Editing a minibinder against a restriction endonuclease S subunit

The target is restriction endonuclease subunit S from Campylobacterales, possibly a single domain of it. The site is largely helical, combining residues near the N-terminus, a short central stretch and one face of a long helix toward the C-terminus.

Target sequence: MLDSIQELESKLDFDNNNTLDFKALLASLPTPPTQGYPQYRLNDKDKFSLQIGKRVLDSELNPQGQIPVFSANVKKPFGFIDKELLKNYEKDSVLWGIDGDWMVGFIPKNTPFYPTDHCGVLRVRDKSIKAKIVSFLLDEAGKKAGFSRNLRASIERIGSVKIPLPPLQIQEKIISAIDSVESQIKKIDSRLEMLETRKAEILANALNANNERERERERTGRA

Starting binder, 91 residues in four helices: MEEVDEIVDAIIEELEENGTITEENREKWKRKLKPLIKKAYKKHKDEDSEEKRRKFRALGLRYVQVMDMLKNKDADPDVVAFLVMLFRSLV

Modelled complex:
Amino acid sequence: MLDSIQELESKLDFDNNNTLDFKALLASLPTPPTQGYPQYRLNDKDKFSLQIGKRVLDSELNPQGQIPVFSANVKKPFGFIDKELLKNYEKDSVLWGIDGDWMVGFIPKNTPFYPTDHCGVLRVRDKSIKAKIVSFLLDEAGKKAGFSRNLRASIERIGSVKIPLPPLQIQEKIISAIDSVESQIKKIDSRLEMLETRKAEILANALNANNERERERERTGRA
Amino acid sequence: MEEVDEIVDAIIEELEENGTITEENREKWKRKLKPLIKKAYKKHKDEDSEEKRRKFRALGLRYVQVMDMLKNKDADPDVVAFLVMLFRSLV
Repeated sequence: MLDSIQELESKLDFDNNNTLDFKALLASLPTPPTQGYPQYRLNDKDKFSLQIGKRVLDSELNPQGQIPVFSANVKKPFGFIDKELLKNYEKDSVLWGIDGDWMVGFIPKNTPFYPTDHCGVLRVRDKSIKAKIVSFLLDEAGKKAGFSRNLRASIERIGSVKIPLPPLQIQEKIISAIDSVESQIKKIDSRLEMLETRKAEILANALNANNERERERERTGRA
Repeated sequence: MEEVDEIVDAIIEELEENGTITEENREKWKRKLKPLIKKAYKKHKDEDSEEKRRKFRALGLRYVQVMDMLKNKDADPDVVAFLVMLFRSLV
């Protein structure tokens, strides 16, 4: 694991000051563990539920609908509906694309969505397991399994996937770290959007001022 | 490059606001972040700049998070290993 950080640094070519402090810090840390965690098959019905969605008719799609429909591309809505909600929104959902390029998505609890028959849905039944952790581990496991346009991620194949699960306390620390960076990115996005709006206002005011100077110049120059 | 400076400044501003970076160490972090972002930016200079800038901001934020955890030695190695796995997906 620590070898991964060193590998990343070599690819990015840090200056001497950064390299010195970073190498000393890495050398002082214990070897990362990660091994020995129990592995669980995703078809373990005590811990997980696996489902496939249902076909949606073109006539059921409504561009003004508020409920996103996910098909094989689980990261981008296929369309929207306004029909009666499917059940099971009380829990987080891990989505996977059955066809096409391998993709895994995550829908937080209490967020309505509609999966088509090209979208698989994993939910967690065991309180010691966080669905968000499963989403990342499934994503990595699917890459290693070779799910692709040439190897469909059928429910049976997904069910045979094993994932290593750390203790709940570790899962919670990982999620907290992930959420922190995601929150920071959103805050930066908001600041940049506000700055772009302000720059547009300043430009518009400058253009209006130039237009007024040109109109005054024409009036006085022709007099 | 002015775009690299804007990316780094946005990262630093956010990290100062949430207390991860202080006035005492902000220049040290800027010196670490600028080469990282500059090298990544040069490799992708002909591409959609906003999507790439967002990716580079995420790269910088994750780097600081991991380095801060490693420096404080309170970090759980399993947490760090998982975060390193995620960091690889950004590069």

All structures and outcomes here come from computation, and no affinity is measured. Edits are always in the binder, and each design is built on and compared with the running best, initially the starting sequence.

Design 1. R62L+L70K+K71A+D78E lowers predicted affinity and is dropped. Binder Leu70 packs against target Leu25 and Leu29, whereas lysine there only grazes target Glu9. Binder Glu78 keeps the hydrogen bond to target Tyr37, Leu62 still meets target Val181, and position 71 has no steady partner in either form. Losing the hydrophobic contact at 70 is a plausible cost, but the binder also shifts and no edit is isolated.

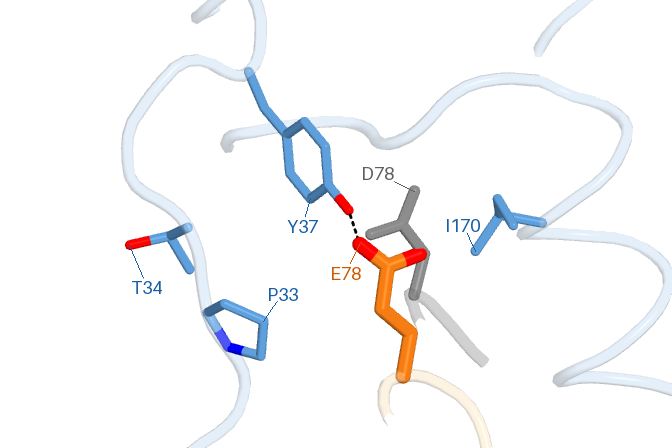
D78E beside target Pro33, Tyr37 and Ile170, with the old side chain gray, the new one orange and target residues blue. Dashes in these pictures mark polar contacts in a single prediction; the text follows the consensus of the predictions, so the two can differ.

Design 2. L70M is predicted to boost binding and becomes the running best. At this helix 3 position, methionine keeps target Leu29 and exchanges Leu25 for Pro30, while binder Ala81 gains target Pro32. A flexible side chain that remains nonpolar probably settles more easily against this leucine and proline surface.

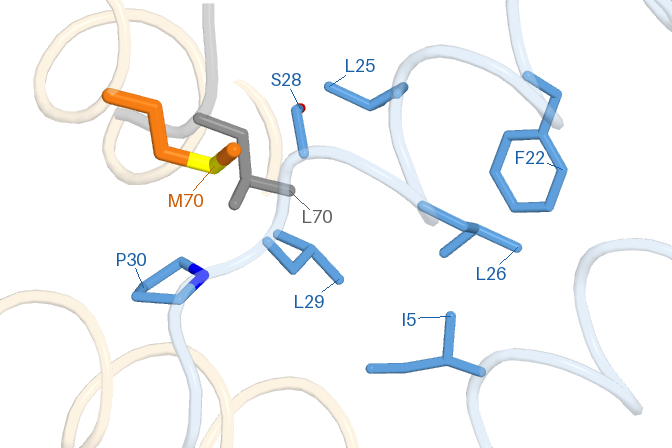
L70M with target Leu25, Leu29 and Pro30.

Design 3. With L61V, computed binding goes down sharply, and the leucine stays. Either side chain, in helix 3, touches target Val181, Gln184 and Ile185, so the partners alone do not explain the drop. Valine is shorter and less comfortable in a helix, and may fill the space poorly. Binder Arg54 and Gln65 also lose packing on target Asp189 and Ala177, respectively.

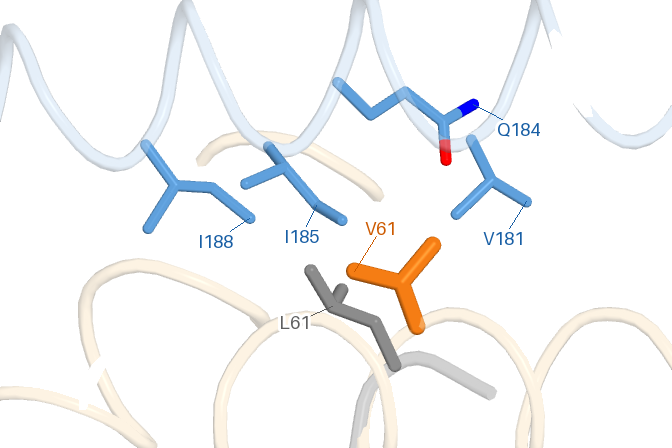
L61V with target Val181, Gln184, Ile185 and Ile188.

Design 4. P35W+K43Q+D78Y+A81I is predicted to be severely damaging and is discarded. No reliable binding arrangement emerges, so the new contacts are unknown. In the running best, binder Asp78 hydrogen-bonds to target Tyr37 and Ala81 lies against target Pro32 and Pro33, while Pro35 and Lys43 make little or no contact. Larger side chains in helix 4 could crowd the target's proline-rich loop, though any of the edits may be responsible.

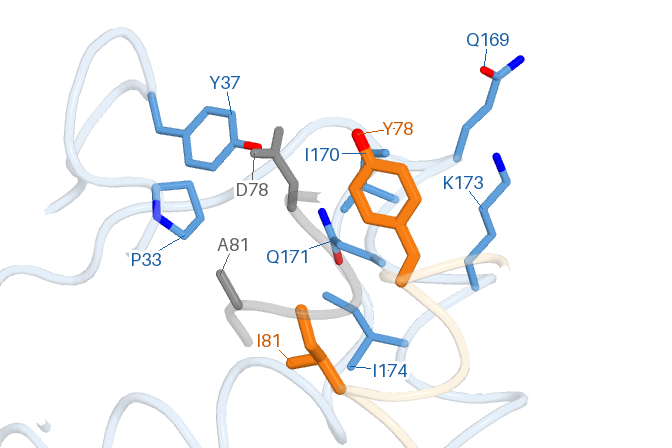
D78Y and A81I overlaid on the earlier pose, near target Pro33, Tyr37, Ile170 and Ile174.

Design 5. R62L is predicted to diminish binding, so Arg62 remains. Leucine packs on target Val181 just as arginine does, but binder Arg54 loses its salt bridge to target Asp189 and its packing on Ile185. New contacts from helix 1 apparently do not compensate. Position 62 seems to gain nothing from simply being more hydrophobic, and this edit may have contributed to the result of design 1.

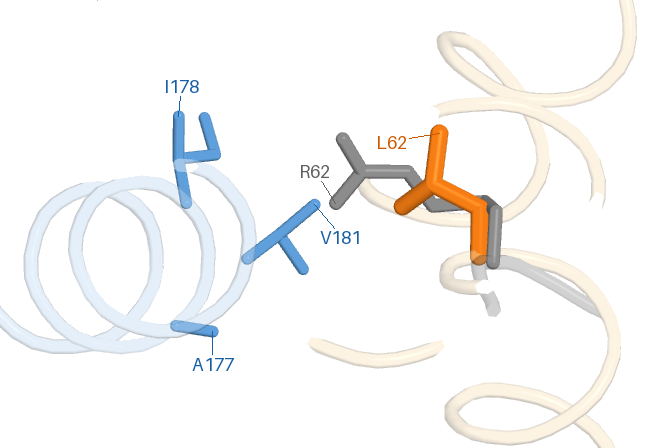
R62L with target Ala177, Ile178 and Val181.

Design 6. For L15Q+R62K+D76L+F87P, predicted affinity is far lower, and the edits are set aside. The model cannot place this variant with confidence. Beforehand, binder Leu15 only brushes target Gln184, Arg62 rests on target Val181, Asp76 skims target Ile170 and Lys173, and Phe87 has no steady partner. Proline could distort helix 4 and glutamine at 15 could loosen the binder's core, but these effects cannot be separated.

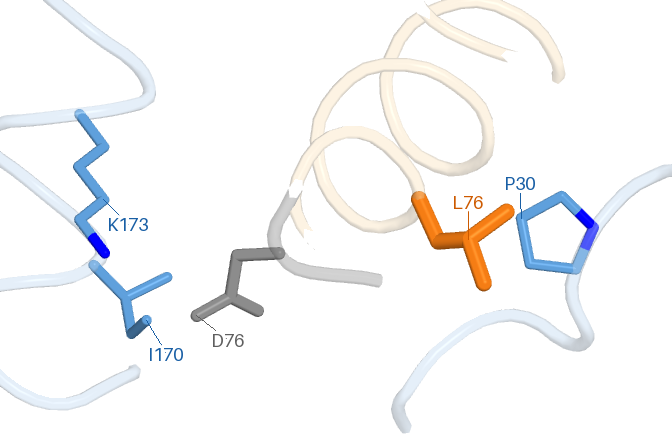
D76L overlaid on the earlier pose, with target Pro30, Ile170 and Lys173.

Design 7. E14F is predicted to be strongly deleterious and is not kept. Phenylalanine in helix 1 touches target Gln184, Lys187 and Ile188, as glutamate does. The likely difference is charge: target Lys187 and nearby Arg191 are positive, and binder Glu14 pairs with Arg191 in the starting complex. An aromatic ring can supply packing but cannot form that salt bridge.

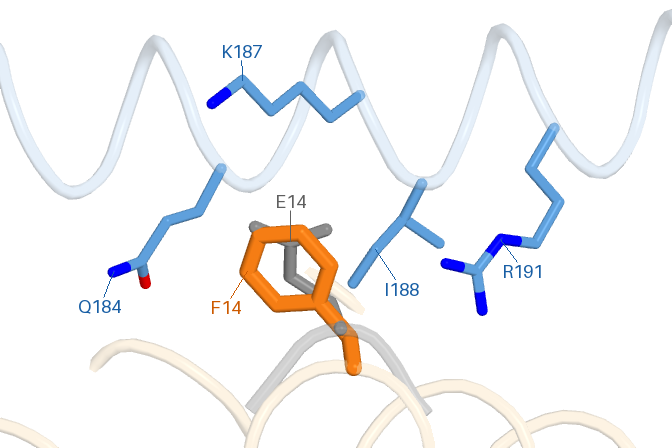
E14F with target Gln184, Lys187, Ile188 and Arg191.

Design 8. Computed binding goes up with E13D+K39Q+R62H+V84A, the new running best. Binder Gln39 packs on target Thr19 and Phe22, where lysine had no lasting contact. Binder Ala84 keeps target Leu29 and adds Pro30, and its neighbors Ala81 and Phe87 gain contacts along the same loop. Binder His62 retains target Val181, and position 13 remains marginal near target Arg191. A smaller residue at 84 may let helix 4 sit closer, although the credit belongs to the set.

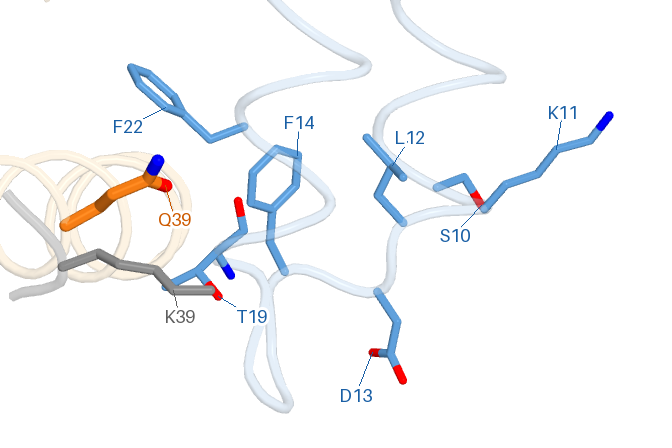
K39Q with target Leu12, Thr19 and Phe22.

Design 9. K32Q is predicted to be neutral, and the running best stands. The helix 2 lysine forms a salt bridge with target Glu9, and glutamine replaces it with a hydrogen bond and packing on the same residue. A positive charge appears dispensable here.

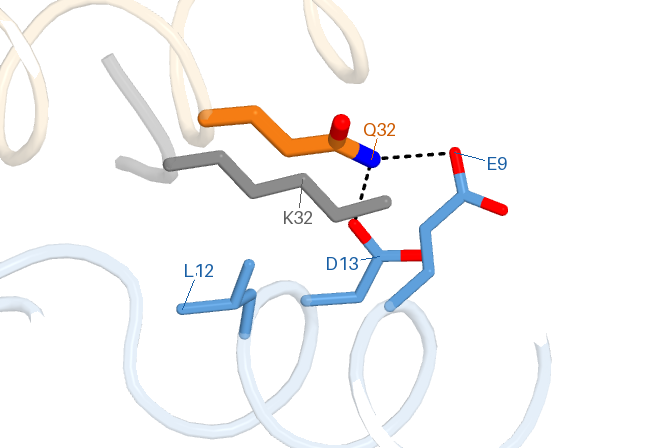
K32Q with target Glu9, Leu12 and Asp13.

Design 10. D78E leaves predicted affinity about the same and is not adopted. Glutamate preserves the hydrogen bond to target Tyr37 but gives up packing on Pro33, while binder Asp76 gains a salt bridge to target Lys173. Either acid seems able to serve the tyrosine, making this edit an unlikely cause of the loss in design 1.

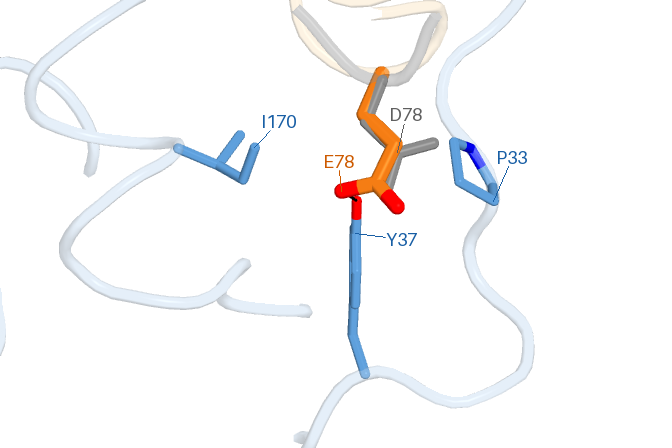
D78E with target Pro33, Tyr37 and Ile170.

Design 11. K32Q+R57L+M85N+R88Q is predicted to be advantageous and takes over as the running best. Binder Leu57 gives up arginine's salt bridge to target Asp189 and packs on Ile185 and Ile188, a good chemical match. Binder Asn85 trades methionine's packing on target Phe136 and Leu137 for a hydrogen bond to Glu140. Binder Gln88 still rests on target Leu26 and Leu29, without arginine's hydrogen bonds to the backbone. Binder Gln32 makes only glancing contact, and Lys28 now pairs with target Glu9. Since K32Q alone changes little, the gain probably involves the other edits, whose shares are unknown.

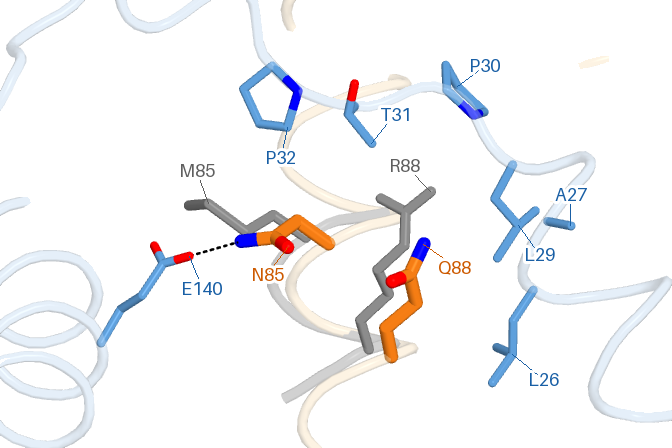
R88Q and M85N with target Leu26, Leu29, Pro32 and Glu140.

Design 12. Q39M is predicted to be tolerated, with no real gain, so Gln39 stays. Both side chains pack on target Phe22, suggesting that an uncharged chain of this length suffices. Binder Glu14 and Glu17 lose their salt bridges to target Arg191 without an evident net cost, a caution against relying on any one modelled ion pair.

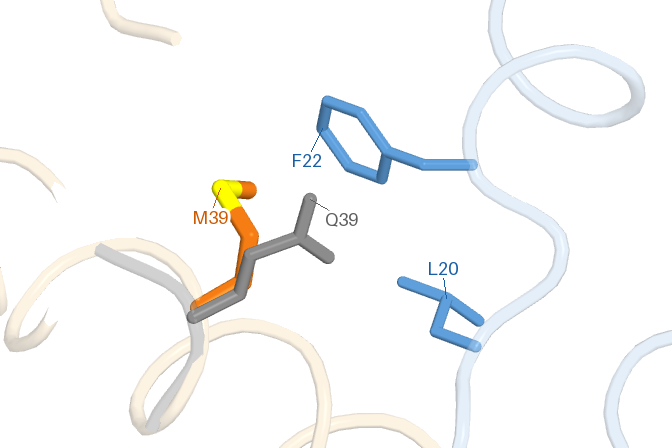
Q39M with target Leu20 and Phe22.

Design 13. Predicted affinity is lower with L86D, which is rejected. Binder Leu86 in helix 4 packs against target Phe136 and Ile178, while aspartate holds no steady contact. Binder Ala84 and Phe87 also lose target Pro30 and Leu25, respectively. A short, charged side chain probably leaves this hydrophobic patch unfilled and is costly to bury.

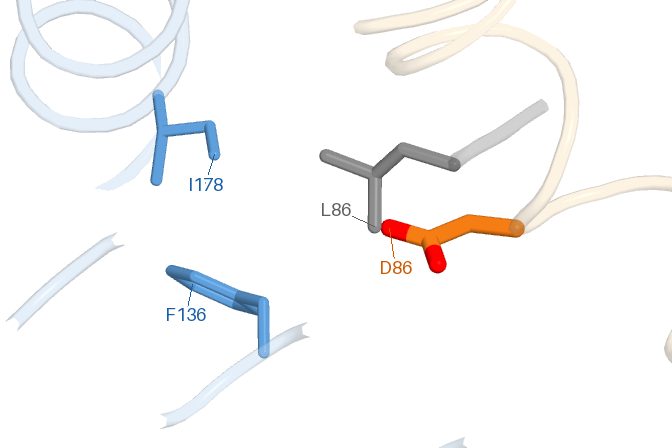
L86D with target Phe136 and Ile178.

Design 14. E17L+R54I+A81E+L83Y sends computed binding steeply down and is dropped. No dependable complex is obtained. The edits remove the charges that pair binder Glu17 with target Arg191 and binder Arg54 with target Asp189. They also put an acid where binder Ala81 meets target Pro30, and a bulky ring where Leu83 fits against target Ala177 and Ile178. Each is a plausible liability, and none is tested alone.

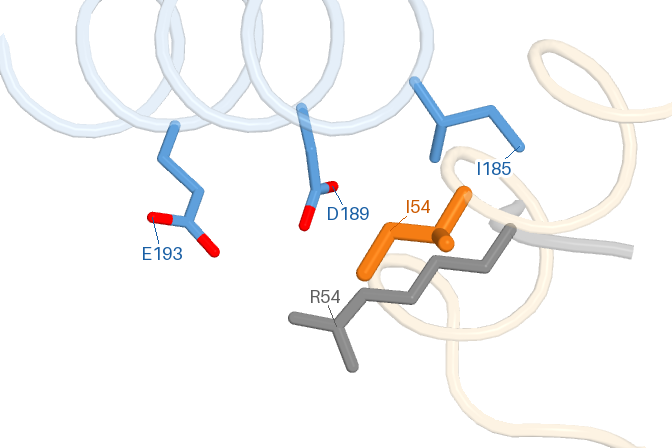
R54I overlaid on the earlier pose, with target Ile185, Asp189 and Glu193.

Design 15. E6R+L36T+D78Y+N85Y is predicted to be deleterious, leaving the running best in place. Binder Tyr78 spreads over target Pro33, Tyr37, Pro166, Ile170 and Ile174 but loses the hydrogen bond to Tyr37. Binder Tyr85 keeps the bond to target Glu140. Binder Arg6 and Thr36 only skim target Leu192 and Phe22, respectively, where the original residues pack. The binder shifts, and the added aromatic contact apparently fails to offset the losses.

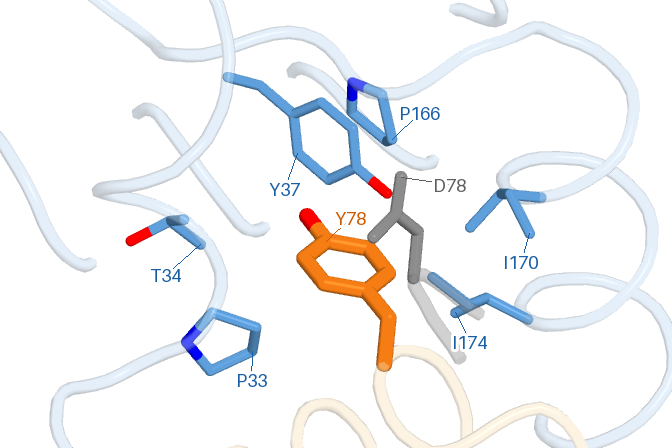
D78Y with target Pro33, Tyr37, Pro166, Ile170 and Ile174.

Design 16. Computed binding holds about level with E50K, which is not carried forward. Binder Glu50 in helix 3 sits near the like charges of target Asp189 and Glu193, and lysine forms a salt bridge with Glu193. The contacts look better without explaining the flat result, though exposure to water may weaken both repulsion and attraction.

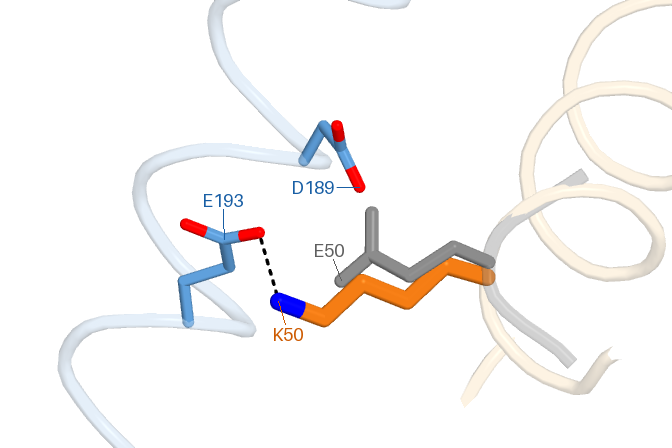
E50K with target Asp189 and Glu193.

The overall best is design 11, carrying E13D+K32Q+K39Q+R57L+R62H+L70M+V84A+M85N+R88Q. Its interface is modelled with confidence, and its predicted affinity is far higher than that of the start.

Final binder: MEEVDEIVDAIIDELEENGTITEENREKWKRQLKPLIKQAYKKHKDEDSEEKRRKFLALGLHYVQVMDMMKNKDADPDVVAFLANLFQSLV

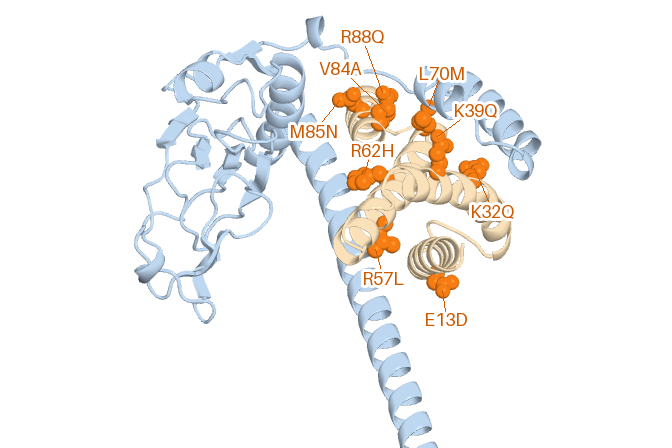
The final complex, with the target pale blue, the binder pale orange and side chains that differ from the start as orange spheres.

The predictions favor a hydrophobic center carried by binder helices 3 and 4. Single edits support leucine at 61 against target Val181, Ile185 and Ile188, leucine at 86 against target Phe136 and Ile178, and methionine at 70 against target Leu29 and Pro30. Binder Val79, Phe82 and Leu83 extend this surface, on the evidence of their contacts. Support for Leu57, His62, Ala84, Asn85 and Gln88 comes from combined edits.

Around the center, the models favor an acid at binder 14 facing target Lys187 and Arg191, and accept either acid at 78 for target Tyr37. Binder Arg53 and Arg54 complement the acidic patch around target Asp189. Positions 32, 39 and 50 accept the alternatives tried.

The predictions argue against shortening Leu61, placing an acid at 86, or introducing phenylalanine at 14 or leucine at 62. Tyrosine at 78, larger residues at 81 and proline in helix 4 are also suspect, although they appear only alongside other edits.